# Mutating a minibinder against a HicB-like antitoxin

The starting design was a 76-residue minibinder that laid two helices against a bacterial protein containing a HicB-like antitoxin domain. All the structures and binding effects described here were computed rather than measured.

Target sequence: MKTKLKMIYWKGERFWVGKLIEHPEIMTQGETLEELEENMKDAYMLMTMEDVPEKHKVKELTIPVLKEKTLLKG

Starting binder sequence: SERRAAAREMVEFNGKEIASKPYSRRTLRKRIRVMVRTTVRKISRSEFLDVLSAVASPEIVEIAREVAREEYAAAQ

On the binder's first helix, Met10, Phe13 and Glu17 covered a patch that included the target's Phe15, Val17, Met27 and Gln29, and Asn14 hydrogen-bonded to that glutamine. The binder's Glu2 and Glu9 formed salt bridges with target Arg14, and its Arg3 with target Glu31.

On the second helix, Lys30, Arg33, Val34 and Arg37 lay against a target helix bearing Ala43, Leu46 and Met47. Salt bridges flanked this patch, joining binder Arg26 and Lys30 to target Asp51, and binder Lys42 to target Glu31 and Glu35.

Every mutation below was in the binder, and each mutant was compared with the parent, meaning the best design up to that point.

Mutant 1. Due to Asn14→Ile, the predicted interaction was undermined. Isoleucine has no side-chain amide with which to reproduce the asparagine's hydrogen bond to target Gln29. Depriving that glutamine of a partner may have been the cost, though the mutant could not be placed reliably on the target.

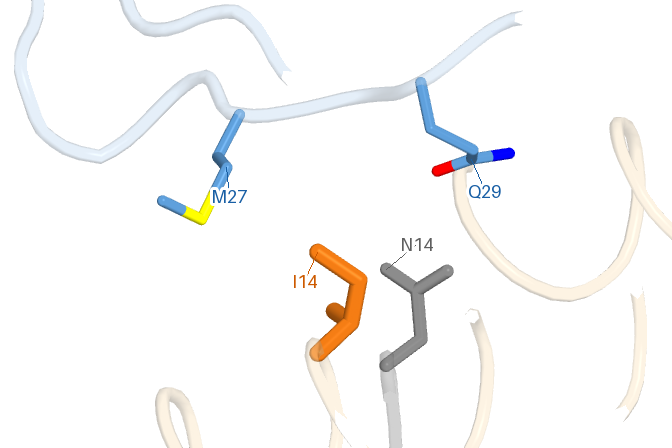
Asn14→Ile beside target Met27 and Gln29, with the old side chain gray, the new one orange and target residues blue. Only one of the repeated predictions is pictured each time, with dashes for its possible hydrogen bonds; only those that persist from model to model count as bonds in the text.

Mutant 2. Following Arg3→Glu, Phe13→His and Arg31→Lys, predicted binding was greatly reduced. No trustworthy pose emerged, so only the old contacts offered clues. The first mutation reversed a charge paired with target Glu31, the second put a more polar ring where phenylalanine had met target Phe15, Val17 and Met27, and the third changed a residue with little contact. Their effects could not be separated.

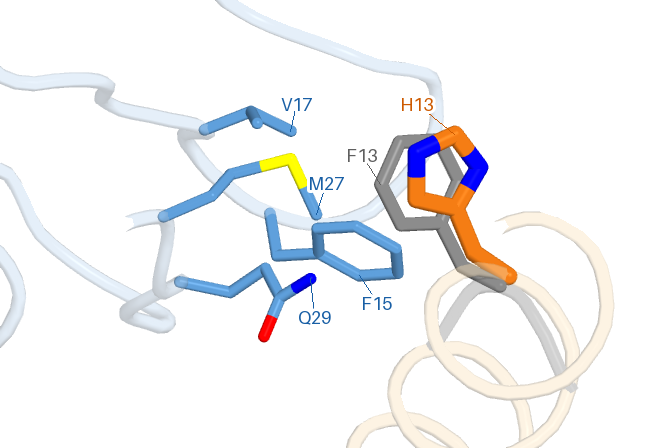
Phe13→His, laid onto the parent's pose, with target Phe15, Val17, Met27 and Gln29.

Mutant 3. For Arg37→Lys, the computed verdict was neutral. The arginine had rested on target Leu46, which the shorter lysine only grazed, and binder Arg3 lost its salt bridge to target Glu31. Neither contact seemed decisive, and the parent was kept.

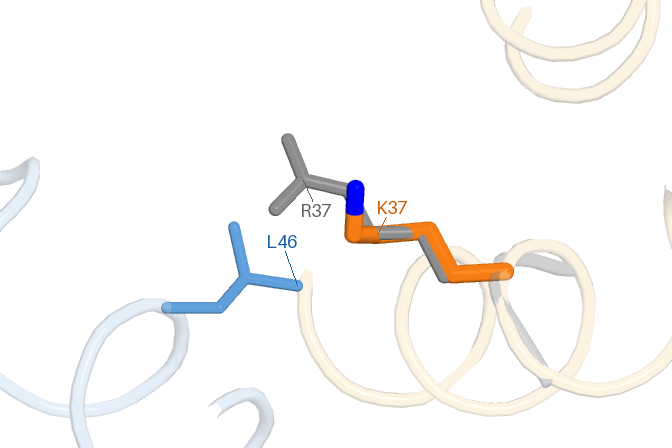
Arg37→Lys next to target Leu46.

Mutant 4. The Arg31→Lys mutant was predicted to be a much improved binder. On the second helix, arginine had merely brushed target Glu25, Met27 and Met47. Lysine hydrogen-bonded to the backbone of Glu25 and lay against Met47, while binder Val34 gained contact with target Leu46 and binder Met10 lost touch with target Glu31. The slimmer side chain probably fitted where the broad guanidinium group could not. This became the parent, and it suggested that the trouble in mutant 2 lay with one or both of the other mutations.

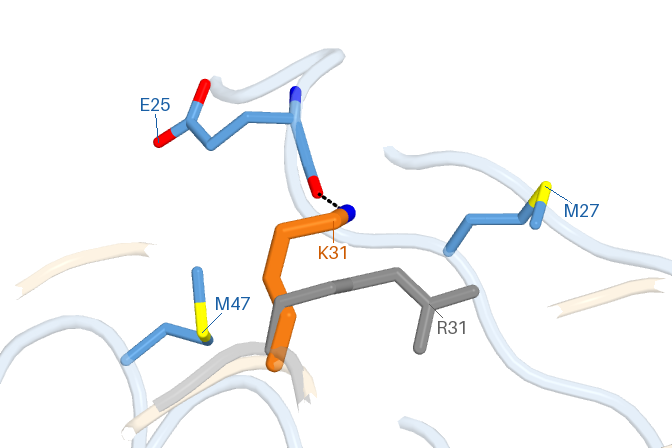
Arg31→Lys among target Glu25, Met27 and Met47.

Mutant 5. Predicted affinity following Lys21→Gln turned out essentially unchanged. Neither side chain at this loop position made lasting contact with the target, so the charge probably mattered little. Binder Ala5 gained contact with target Arg14, but the mutation was not kept.

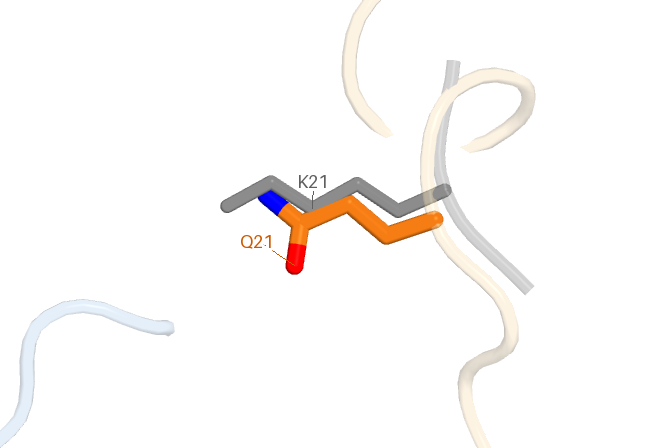
Lys21→Gln, with no target residue near enough to draw.

Mutant 6. With Ala5→Leu, Met10→Gln and Asn14→Met, modelled binding was far worse than the parent's. Leu5 settled against target Arg14, and Gln10 still reached target Phe15 and Gln29 but not Gly30. Met14 lay along target Met27, Thr28 and Gln29 without the old hydrogen bond, and binder Ala6 lost target Glu31. The added hydrophobic contact apparently did not repay these losses.

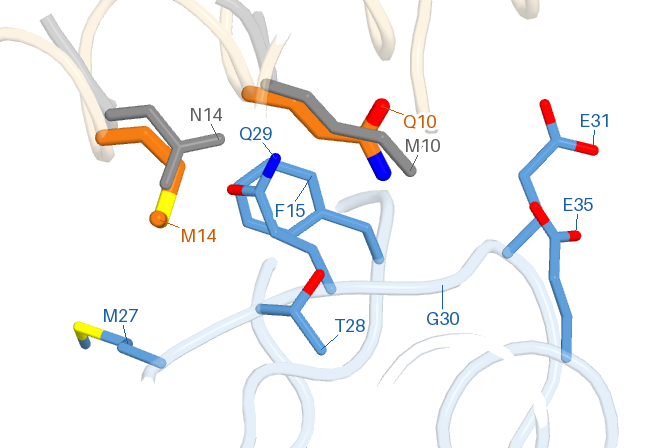
Met10→Gln and Asn14→Met with target residues including Phe15, Met27, Thr28 and Gln29.

Mutant 7. Due to Met10→Gln alone, the predicted interaction was severely undermined. Methionine had covered target Phe15, Gln29 and Gly30. Glutamine is similar in length but polar, and may have been costlier to bury in these surroundings, although there was no dependable pose to check.

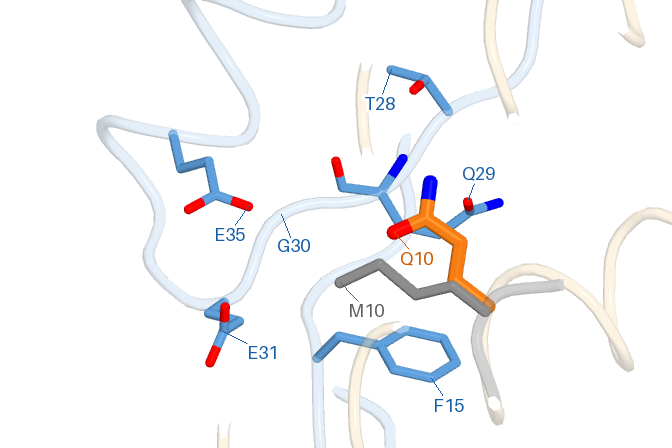
Met10→Gln, laid onto the parent's pose, near target Phe15, Gln29 and Gly30.

Mutant 8. Following Met10→Phe, Asn14→Phe and Val34→Ala, computed binding was sharply reduced. The mutant's placement was uncertain. Two rigid rings one helical turn apart may have crowded target Gln29 while removing its hydrogen bond, and alanine offered less surface than valine for target Ala43, Leu46 and Met47.

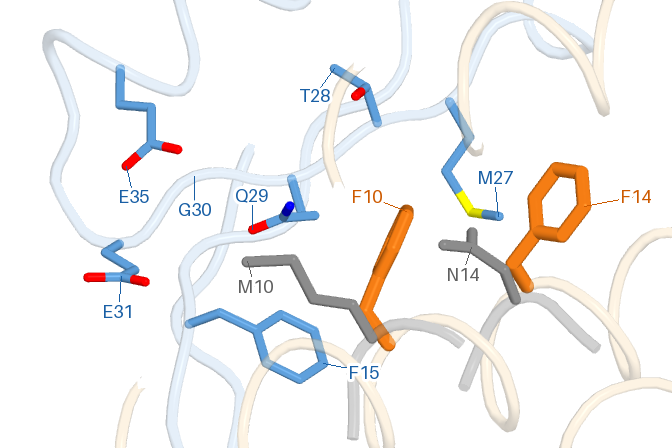
Met10→Phe and Asn14→Phe near target Phe15, Met27 and Gln29.

Mutant 9. For Ala6→Leu, Phe13→Leu and Arg26→Asn, the predicted verdict was unfavorable. Leu6 added target Arg14 and Phe15 to the alanine's contact with Glu31, and Leu13 kept the ring's partners and added target Gln29. Asn26, however, gave up the salt bridge to target Asp51. Losing that charge or the aromatic ring could have outweighed the new contacts.

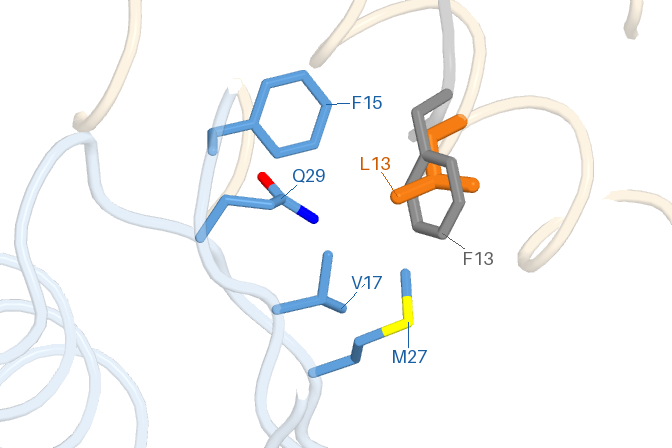
Phe13→Leu with target Phe15, Val17, Met27 and Gln29.

Mutant 10. The mutant carrying Ala6→Glu, Phe13→Glu and Lys30→His was predicted to be a badly impaired binder. It had no reliable pose, but the parent's contacts suggested reasons. Glu6 would face the like-charged target Glu31, and Glu13 would bring a charge into a hydrophobic patch. Histidine was unlikely to replace the lysine's hold on target Met47 or its salt bridge, which in this parent went to target Glu50.

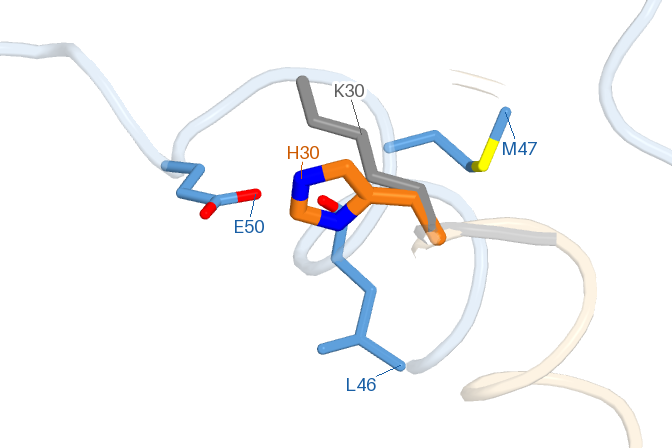
Lys30→His, laid onto the parent's pose, with target Leu46, Met47 and Glu50.

Mutant 11. Expected affinity following Ala5→Glu, Glu9→Gln and Met10→Phe turned out far lower. Ala5 had hardly reached target Arg14, whereas Glu9 had made a salt bridge to it that neutral glutamine cannot form. Phenylalanine may also have fitted poorly in place of the flexible methionine. With the pose unresolved, these remained guesses.

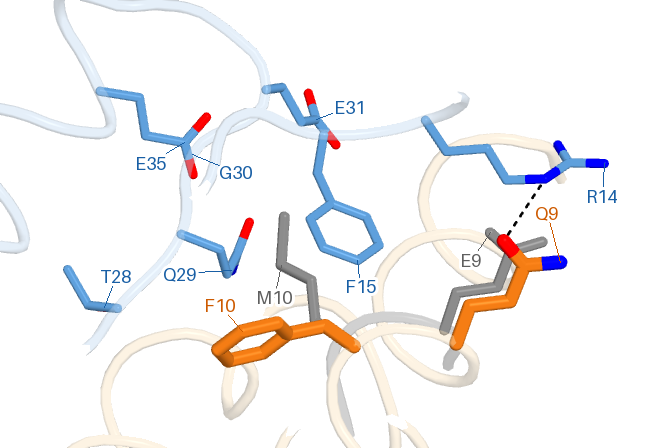
Met10→Phe and Glu9→Gln near target Arg14, Phe15 and Gln29.

Mutant 12. With Arg26→Ser, Lys30→Arg and Arg37→Lys, predicted binding fell far below the parent's. Ser26 lost the salt bridge to target Asp51. Arg30 paired with that aspartate instead of target Glu50, and still touched target Met47 but no longer hydrogen-bonded to its backbone. Lys37 stayed on target Leu46 and had been neutral in mutant 3, so suspicion fell on the other two.

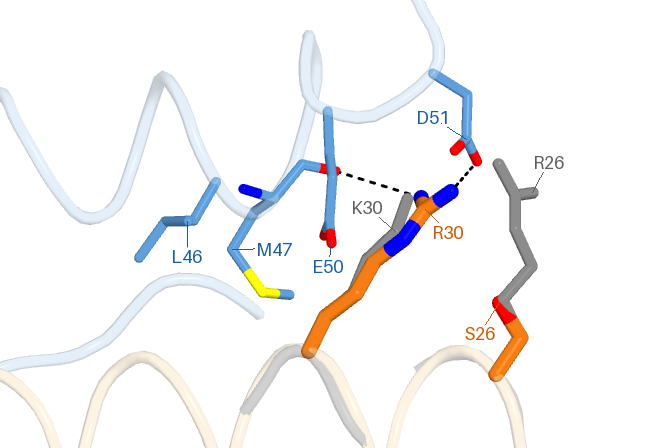
Lys30→Arg and Arg26→Ser with target Leu46, Met47, Glu50 and Asp51.

Mutant 13. Due to Asn14→Ile, now on the parent carrying Lys31, the modelled interaction was strongly undermined. Isoleucine sat against target Met27 and Gln29, but the hydrogen bond to Gln29 was gone, as was the contact between binder Ala6 and target Glu31. Packing alone seemed a poor substitute for a polar partner.

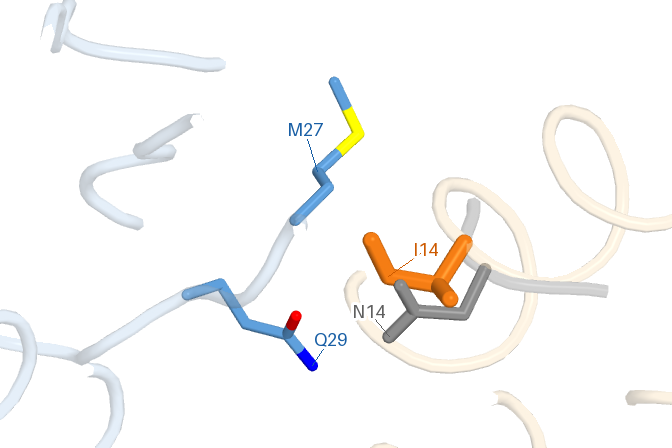
Asn14→Ile with target Met27 and Gln29.

Mutant 14. Following Arg26→Met, predicted binding was reduced. The salt bridge to target Asp51 disappeared, and methionine found no stable contact in its place. This single mutation supported the idea that the target's acidic loop favors a positive charge here.

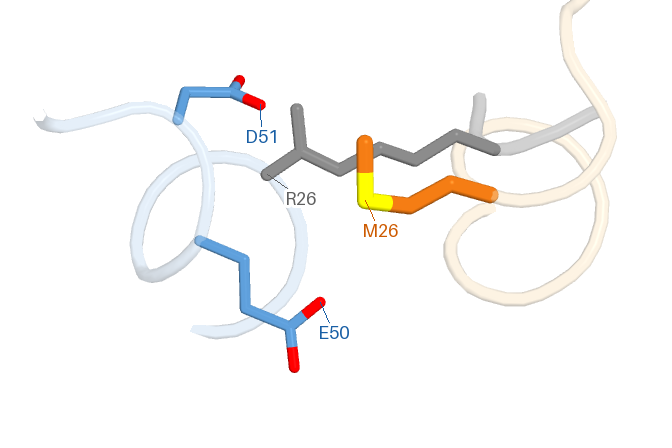
Arg26→Met near target Glu50 and Asp51.

Mutant 15. For Thr27→Leu, the computed verdict was unfavorable. This second-helix threonine had skimmed target Met47, whereas leucine pressed against target Glu25, and binder Met10 regained target Glu31. A greasy side chain beside a carboxylate may have been a poor match.

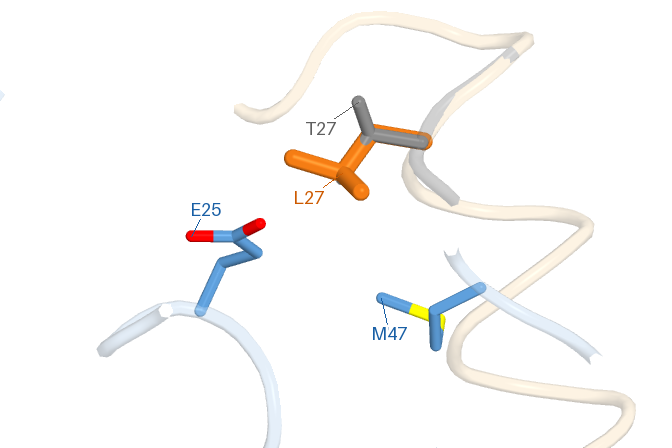
Thr27→Leu with target Glu25 and Met47.

Mutant 16. The Thr39→Leu mutant was predicted to be an improved binder. Neither residue at this second-helix position held a contact with the target, so the effect was presumably indirect. Neighboring Thr38 gained a hydrogen bond to target Gln29, while binder Ala6 and Met10 lost target Glu31 and Gly30, respectively. Leucine favors helices more than threonine does and may have steadied this one. The mutant became the parent.

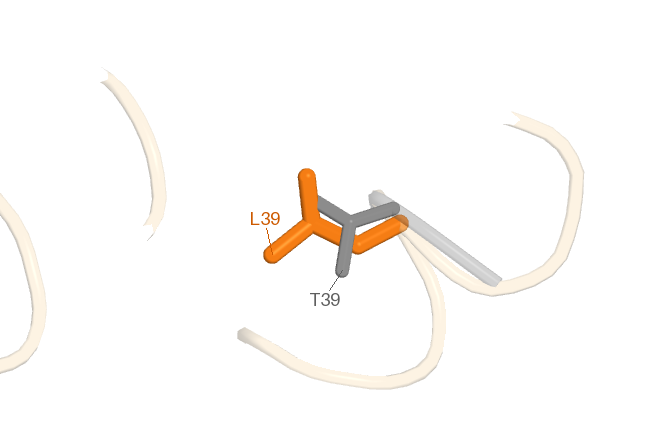
Thr39→Leu, with no target residue near enough to draw.

Mutant 17. Predicted affinity following Met10→Gln on this new parent turned out far lower. Glutamine kept the contacts with target Phe15 and Gln29 and added a hydrogen bond to Gln29, but binder Thr38 lost its own. With binder Asn14 also present, polar groups may have been competing for one target side chain.

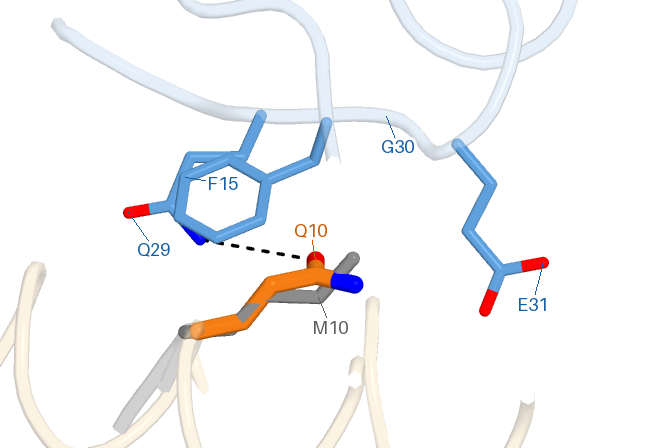
Met10→Gln with target Phe15, Gln29, Gly30 and Glu31.

Mutant 18. With Met10→Gln, Asn14→Ile and Met35→Leu, modelled binding was better than the parent's. Gln10 hydrogen-bonded to target Gln29, while Ile14 traded the asparagine's bond for packing against target Met27 and Gln29. Leu35 just reached Gln29, where methionine had made no regular contact. Binder Arg3 formed a salt bridge with target Glu31, and binder Phe13 lost target Met27. The first two mutations had each hurt alone, so they may have swapped polar and hydrophobic roles, leaving one of each. Met35→Leu was never tested separately and may also have contributed. All three were kept.

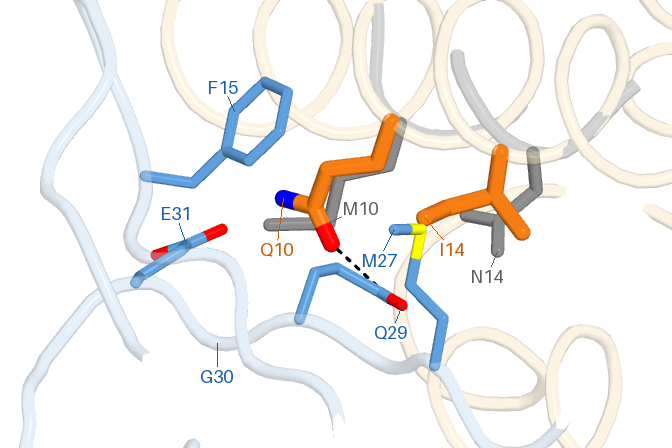
Met10→Gln and Asn14→Ile near target Phe15, Met27 and Gln29.

That last mutant was the best design overall, predicted to bind far better than the start and modelled with a confident interface. It carried Met10→Gln, Asn14→Ile, Arg31→Lys, Met35→Leu and Thr39→Leu.

Final binder sequence: SERRAAAREQVEFIGKEIASKPYSRRTLRKKIRVLVRTLVRKISRSEFLDVLSAVASPEIVEIAREVAREEYAAAQ

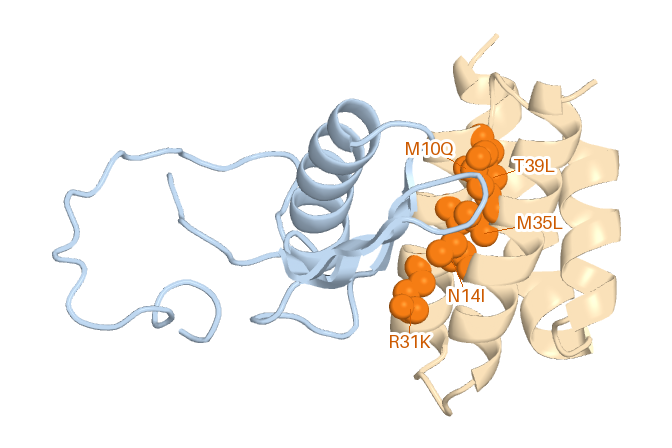
The final complex, with the target pale blue, the binder pale orange and side chains that differ from the start as orange spheres.

On the binder's first helix, the predictions favored one hydrogen-bonding amide and one aliphatic side chain facing target Gln29: Met10 with Asn14, or Gln10 with Ile14 alongside Leu35. Mutants with two amides or two hydrophobic residues there fared worse. The best designs also kept Phe13 against target Phe15 and Val17, and Glu2 and Glu9 beside target Arg14, though none of these was tested alone.

On the second helix, the predictions favored lysine over arginine at position 31, reaching the target's Glu25 backbone and Met47, and leucine at position 39, next to the contact made by Thr38. Positive Arg26 and Lys30 suited target Glu50 and Asp51, and hydrophobic Val34 covered the target's helix. The computed outcomes argued against removing the charge at binder position 26 or placing leucine at 27 and, less directly, against a ring at 10 or a polar side chain at 13.